Minibinder substitutions against a helix-turn-helix domain-containing protein

The starting design was an 82-residue helical minibinder, modeled with its second, third and fourth helices against the target, a helix-turn-helix domain-containing protein. All structures here were computed, so every effect on binding is a prediction and not a measurement.

Target sequence: MTVLDEVIKNFRSASGLAKALEVTPMTVSQWRHRDKGKVPERHLMKIYELTGITPHELRPDIHPNPTSGLPLNINNNIADD

Starting design: HSEEELEETEEQRRLRERLLAAMEKSPLFKNYLKRQMKRQGMEFTPENIEKFLRKILSSPKDAEAMSRTARRIEKVARLLSQ

Computed backbone of the complex, before any changes:
């Protein structure tokens, strides 16, 4: 199960994810089946904002640092302070 | 660390209660919170959910971010339920 499959599960279906991202279901199908679960960078923030699944988790090839691309530091506020 | 949770304002309480209700109604928001809590090393229990939300809501920046997230997710959840 890829990280994209986990994202799709949050939206119940590939159609649900497509609707949330304002893309076609075929586009999501291509990410899933042709692109080996690689979602284009421009969608990573919205997926994070809706699911908590990070740009690093979806595209470690673009975001090799676990906190790279995150606008909020919620993940660390309780643990570090 | 207890000092950051010293007093919850009435506004914070109302928002926390609204977020808890949203979590119960929305699997999408519930999963979002579960993931955020997992990053903090917090088990997804009622007690920890309350603690997590009180901490978030005690920071104006984090409270605003959580409120925006909850509304964004609710809008999407409504769209998906049609």
């Amino acid at each position: 199960m890829t990280v994209l499959d986990e994202v799709i599960k949050n939206f119940r279906s590939a159609s649900g994810l497509a609707k949330a991202l304002e893309v076609t279901p075929m586009t999501v199908s291509q990410w899933r089946h042709r692109d080996k679960g690689k979602v284009p960078e421009r969608h990573l923030m919205k997926i994070y904002e809706l699911t908590g699944i990070t740009p690093h988790e979806l595209r470690p090839d673009i975001h090799p640092n676990p906190t790279s691309g995150l606008p909020l530091n919620i993940n660390n506020n309780i643990a570090d302070d | 660390h207890s000092e950051e949770e010293l007093e919850e304002t009435e506004e914070q309480r109302r928002l926390r209660e609204r977020l808890l209700a949203a979590m119960e109604k929305s699997p999408l928001f519930k999963n979002y919170l579960k993931r955020q809590m997992k990053r903090q090393g917090m088990e997804f229990t009622p007690e920890n959910i309350e603690k997590f939300l009180r901490k978030i809501l005690s920071s104006p920046k984090d409270a605003e971010a959580m409120s925006r997230t909850a509304r964004r997710i609710e809008k999407v959840a409504r769209l998906l339920s049609q």

On binder helix 2, L28 lay against target N10 and F11, Y32 covered target E49, T51 and G52, and R35 formed salt bridges with target E6 and E57. Binder Q36 and Q40 hydrogen-bonded to target Y48 and the I78 backbone, respectively. Helix 3 met I74 and I78 in the target's C-terminal loop. Helix 4 ran past target L72, E49 and L50 and ended beside G16 and K19. All substitutions were in the binder, each made on the best design so far, called the current lead.

Variant 1. R72L ranked far worse than the starting design. On helix 4, the arginine had formed a salt bridge with target E49 and rested against E49 and L50. Leucine kept only the L50 contact, which suggests that hydrophobic packing could not replace the charge pairing.

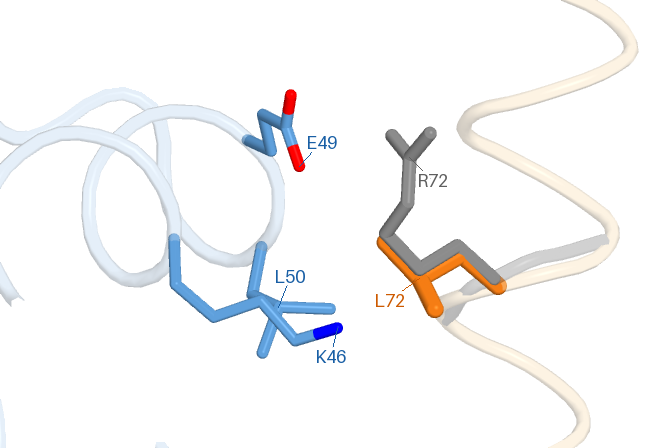
R72L near target K46, E49 and L50, with the old side chain in gray, the new one in orange and target residues in blue. Only one of the repeated predictions is pictured each time, with dashes for its possible hydrogen bonds; the description keeps to bonds found in a majority of the models.

Variant 2. Q36F + K55R was predicted to be deleterious. Q36 on helix 2 had hydrogen-bonded to target Y48, which phenylalanine's side chain cannot do, and the ring lay against target I74 and N75 instead. On helix 3, K55 had touched target I78, but arginine found no lasting partner. The pose also shifted, and either substitution could have been responsible.

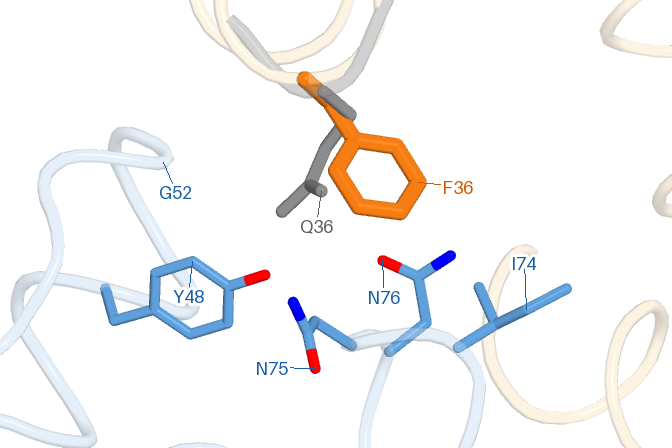
Q36F with target Y48, G52, I74, N75 and N76.

Variant 3. The predicted effect of V76I was strongly negative. Valine on helix 4 had sat against target L50, and with isoleucine the complex could not be modeled reliably. Since the difference is a single carbon, the site probably had little room to spare.

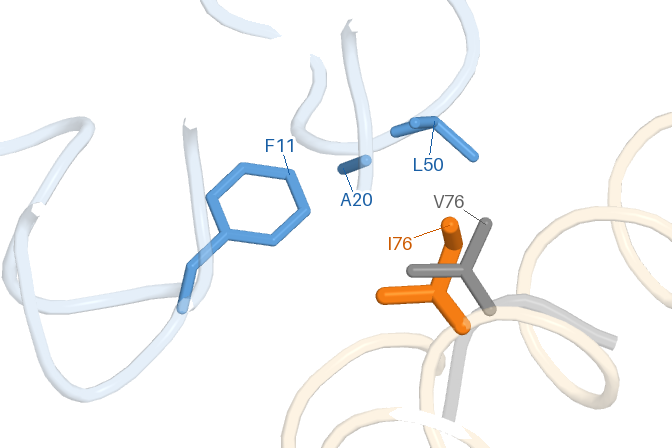
V76I beside target F11, A20 and L50.

Variant 4. R35K + L80M was predicted to weaken binding substantially. Lysine kept the salt bridge to target E57 and the packing on G52 and I53, but lost E6, perhaps because its amine spans less than arginine's broad guanidinium group. At the end of helix 4, methionine touched target F11 where leucine had met G16 and K19. Binder V76 gained target A20, while binder L79 stopped packing against K19.

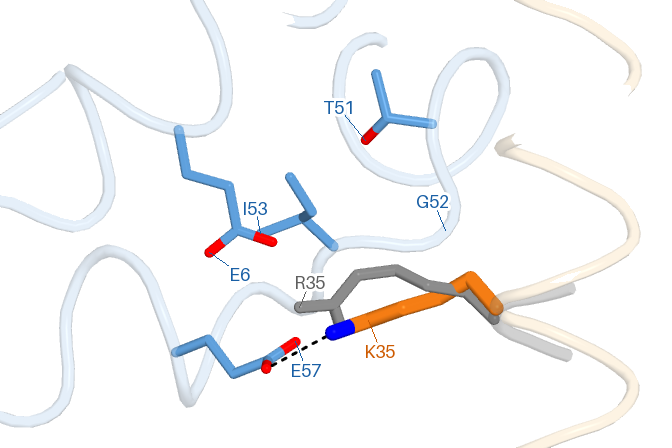
R35K among target E6, T51, G52, I53 and E57.

Variant 5. R39N + D62N ranked better and became the current lead. R39 on helix 2 had only grazed target G52, T54 and E57, whereas the shorter asparagine hydrogen-bonded to the G52 backbone. D62 on helix 4 had no consistent partner, and its neutral counterpart settled against target N73. Either gain may have offset the packing lost between binder R72 and target E49, and between binder L80 and target K19.

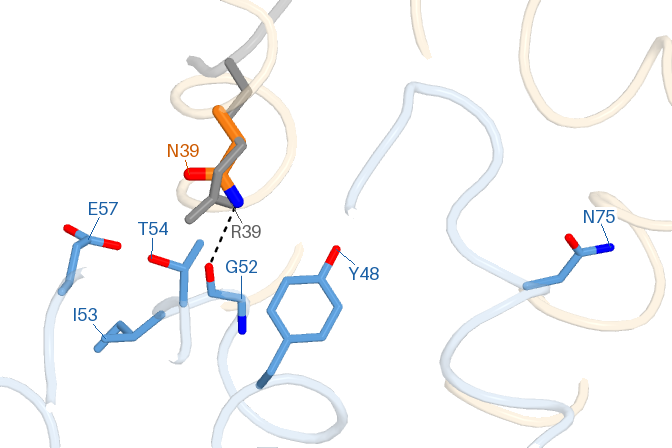
R39N with target Y48, G52, I53, T54, E57 and N75.

Variant 6. R35M ranked far below the current lead. Arginine had bridged target E6 and E57 while lying along T51, G52 and I53, and methionine gave no dependable binding pose. Methionine is long and flexible but uncharged, so the loss of a positive partner for the glutamates was the likely cause.

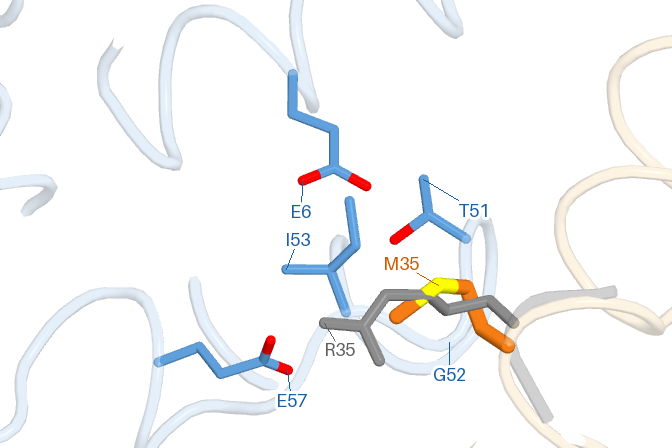
R35M laid onto the earlier design's pose, with target E6, T51, G52, I53 and E57.

Variant 7. I56Y was predicted to weaken binding. In the current lead, this helix 3 isoleucine only brushed target L72, while tyrosine packed against target I74. The contacts did not explain the decline.

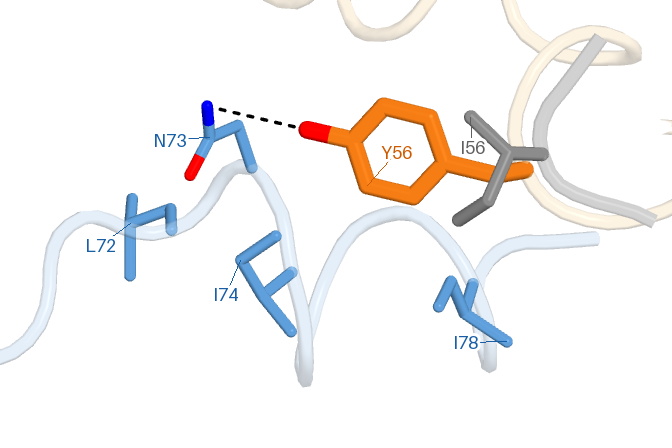
I56Y near target L72, N73, I74 and I78.

Variant 8. R35H + R72Y had a large negative predicted effect. The arginines had supplied salt bridges to target E6 and E57 from helix 2 and to target E49 from helix 4. With mostly neutral rings in their place, no reliable pose emerged, consistent with the earlier single substitutions at both positions.

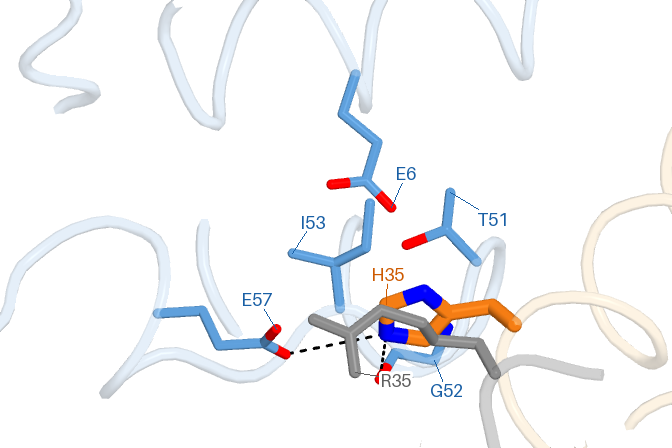
R35H with target E6, T51, G52, I53 and E57.

Variant 9. Y32H + T69S was predicted to be beneficial and was carried forward. Tyrosine had covered target E49, T51 and G52, while histidine hydrogen-bonded to the E49 backbone and touched L50 and T51. On helix 4, T69 had scarcely reached target E49, but serine also bonded to that backbone, possibly because losing a methyl group let the hydroxyl approach. Binder A65 and M66 gained target L72 and binder V76 gained A20, although binder L80 lost F11.

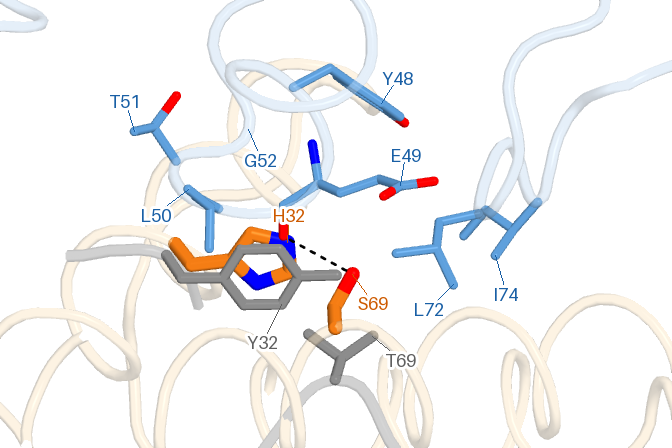
Y32H and T69S with target Y48, E49, L50, T51, G52, L72 and I74.

Variant 10. H32F + I73T ranked worse. Phenylalanine lay against target E49, T51, G52 and L72 but gave up histidine's backbone hydrogen bond, and binder N39 lost its bond to target G52. On helix 4, threonine still touched target L50, though it offers a leucine less nonpolar surface than isoleucine does. The two effects could not be separated.

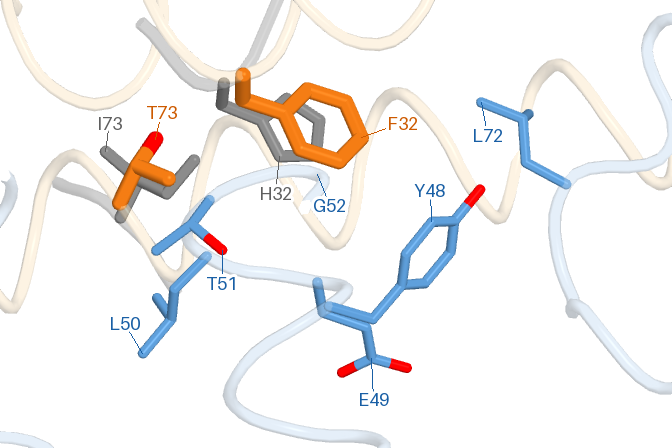
H32F and I73T with target Y48, E49, L50, T51, G52 and L72.

Variant 11. Q40R + I73L was predicted to be highly deleterious. Q40 on helix 2 had touched target N73 and I74 and hydrogen-bonded to the backbone of I74 and N75, whereas arginine kept only packing on I74. Leucine at 73 still met target L50. Binder R35 gained target T51, but binder L28, F52 and V76 lost target N10, I74 and L50, respectively, suggesting a poorer fit across the interface.

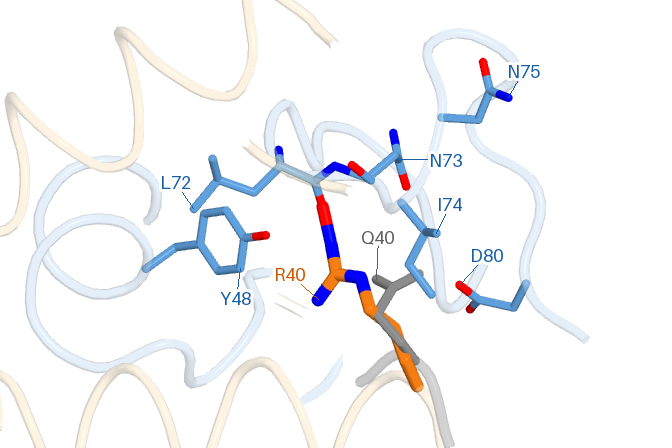
Q40R near target Y48, L72, N73, I74, N75 and D80.

Variant 12. Q36M + L80Q ranked much worse. Q36 had hydrogen-bonded to target Y48 and packed against Y48, G52 and L72, of which methionine retained only L72. Leucine at 80 had rested on target G16 and K19, while the polar glutamine merely skimmed F11 and G16. Binder H32 gained backbone bonds to target Y48 and G52, apparently too little compensation, as binder N39 and Q40 lost theirs to G52 and I74.

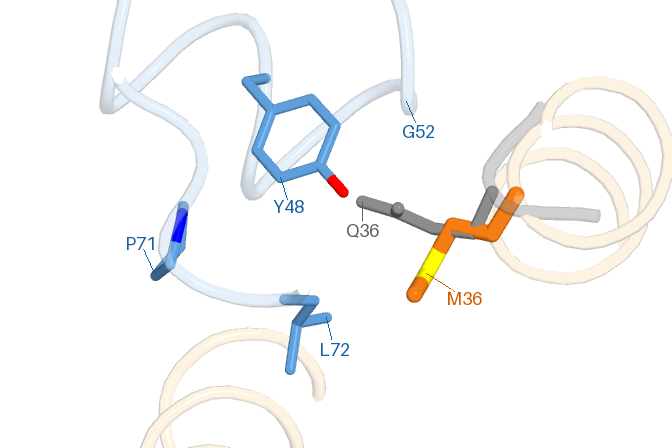
Q36M with target Y48, G52, P71 and L72.

Variant 13. For L28D + L80H, the predicted effect was strongly negative. Binder L28 had packed against target N10 and F11, and binder L80 against G16 and K19. The variant could not be placed on the target with confidence. Putting a carboxylate against a phenylalanine ring was probably costly, though the histidine may also have contributed.

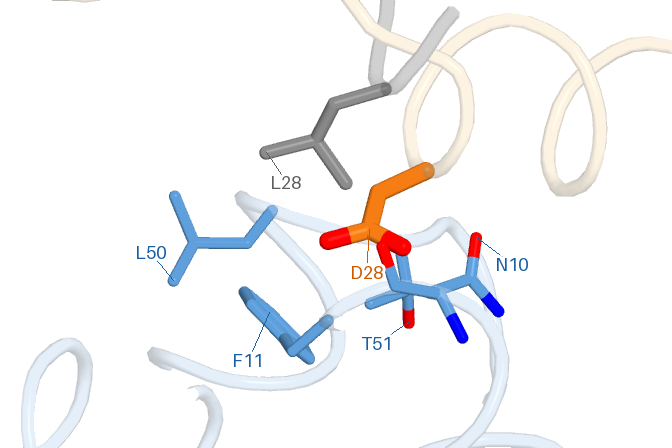
L28D laid onto the earlier design's pose, with target N10, F11, L50 and T51.

Variant 14. H32Y was predicted to strengthen binding and became the current lead. The restored tyrosine packed against target E49 and T51, without histidine's backbone bond or L50 contact. Along the target's C-terminal loop, binder S58 gained I78, binder S59 bonded to the N77 backbone and binder N62 bonded to N76, while binder A65 lost L72. Because this reversal kept S69, the gain in variant 9 probably came from T69S.

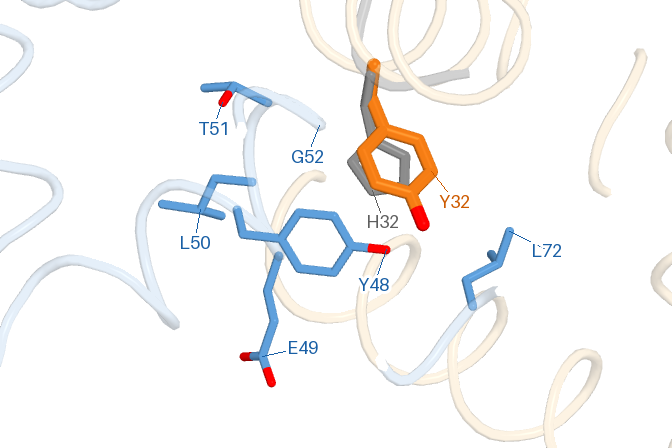
H32Y with target Y48, E49, L50, T51, G52 and L72.

Variant 15. N39L + P60S ranked below the current lead. Leucine touched target T54 but could not make asparagine's bond to the G52 backbone. Proline at the start of helix 4 had rested on target I78, and serine made no persistent contact. Binder S58 and S59 also let go of that loop, perhaps because proline had held the turn in shape. Binder Q36 lost target G52, while binder Y32 gained G52 and binder A65 regained L72.

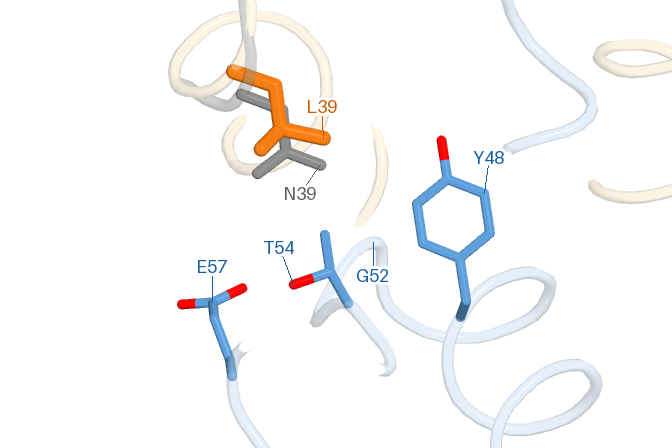
N39L near target Y48, G52, T54 and E57.

Variant 16. R35L + N39Q was predicted to weaken binding sharply. R35 had paired with target E6 and E57, and N39 with the G52 backbone, but the variant had no trustworthy pose. Losing the charge at 35 could account for this, so little was learned about the longer amide at 39.

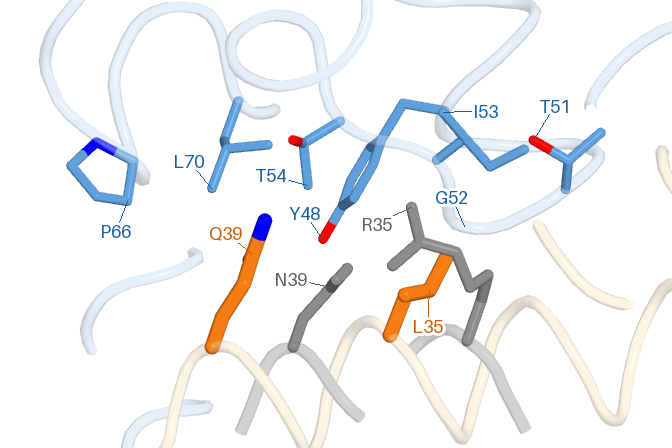
R35L and N39Q with target Y48, T51, G52, I53, T54, P66 and L70.

Variant 17. S58A was predicted to be neutral, and the current lead was kept. Both side chains on helix 3 touched target I78, so the hydroxyl appeared dispensable. Binder Q36 lost its contact with target L72 at no evident cost.

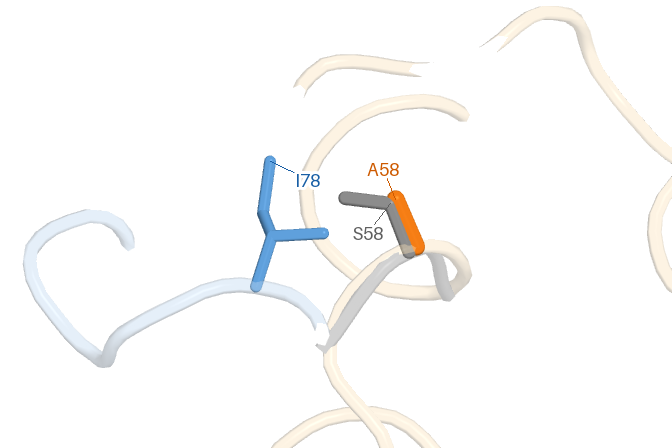
S58A beside target I78.

Variant 18. R35H + P60Y ranked far worse. Arginine had bridged target E6 and E57, proline had packed against target I78, and no reliable complex was modeled without them. Histidine is shorter than arginine and usually uncharged, which may have been reason enough, leaving the effect of tyrosine unknown.

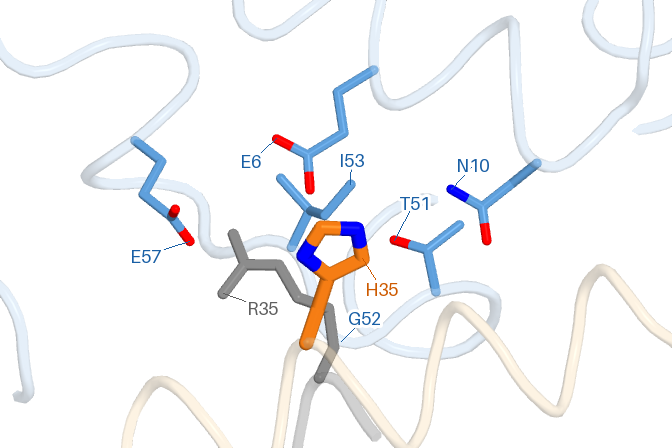
R35H laid onto the earlier design's pose, with target E6, N10, T51, G52, I53 and E57.

Variant 19. The predicted effect of L79F was negative. Near the end of helix 4, leucine had touched target K19, and phenylalanine reached A20 as well. However, binder L28 lost target F11, and binder S58 and S59 lost I78 and N77. The larger ring may have nudged the binder away from these distant contacts.

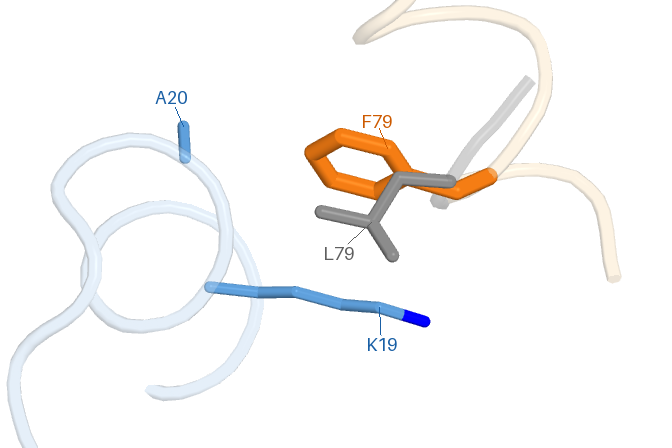
L79F with target K19 and A20.

The best design overall was variant 14, which differed from the start by R39N + D62N + T69S. It ranked far better than the starting design, and its interface was predicted with confidence.

Final design: HSEEELEETEEQRRLRERLLAAMEKSPLFKNYLKRQMKNQGMEFTPENIEKFLRKILSSPKNAEAMSRSARRIEKVARLLSQ

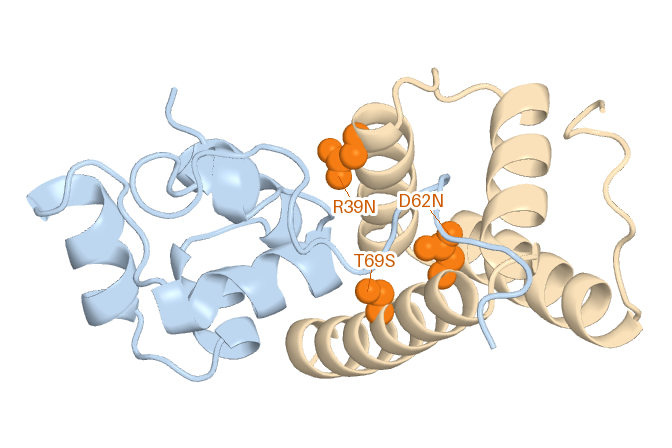
The final complex, with the target in pale blue, the binder in pale orange and the side chains that differ from the start as orange spheres.

For this target, the predictions favored positive charge facing the exposed glutamates: binder R35 between target E6 and E57, and binder R72 at E49. Replacing either with an uncharged side chain was very costly. Lysine at 35 also fared badly, though it was only tried alongside L80M.

Around target F11, G16, K19, A20 and L50, the predictions favored aliphatic side chains: binder L28, I73, V76, L79 and L80. Single substitutions argued against extra bulk at 76 and 79, as they did against tyrosine at 56 beside the target's C-terminal loop. The evidence against polar or reshaped side chains at 28, 73 and 80 came only from paired substitutions.

From target Y48 to G52 and along the C-terminal loop, the favored design used neutral hydrogen-bonding side chains: binder Q36 to Y48, S69 to the E49 backbone, N39 to the G52 backbone, Q40 to the I74 backbone and N62 to N73 and N76. Variants with hydrophobic residues at 36 or 39, or arginine at 40, ranked worse, though each carried a second substitution. Tyrosine was preferred to histidine at 32, proline was the safer choice at 60, and position 58 accepted either serine or alanine.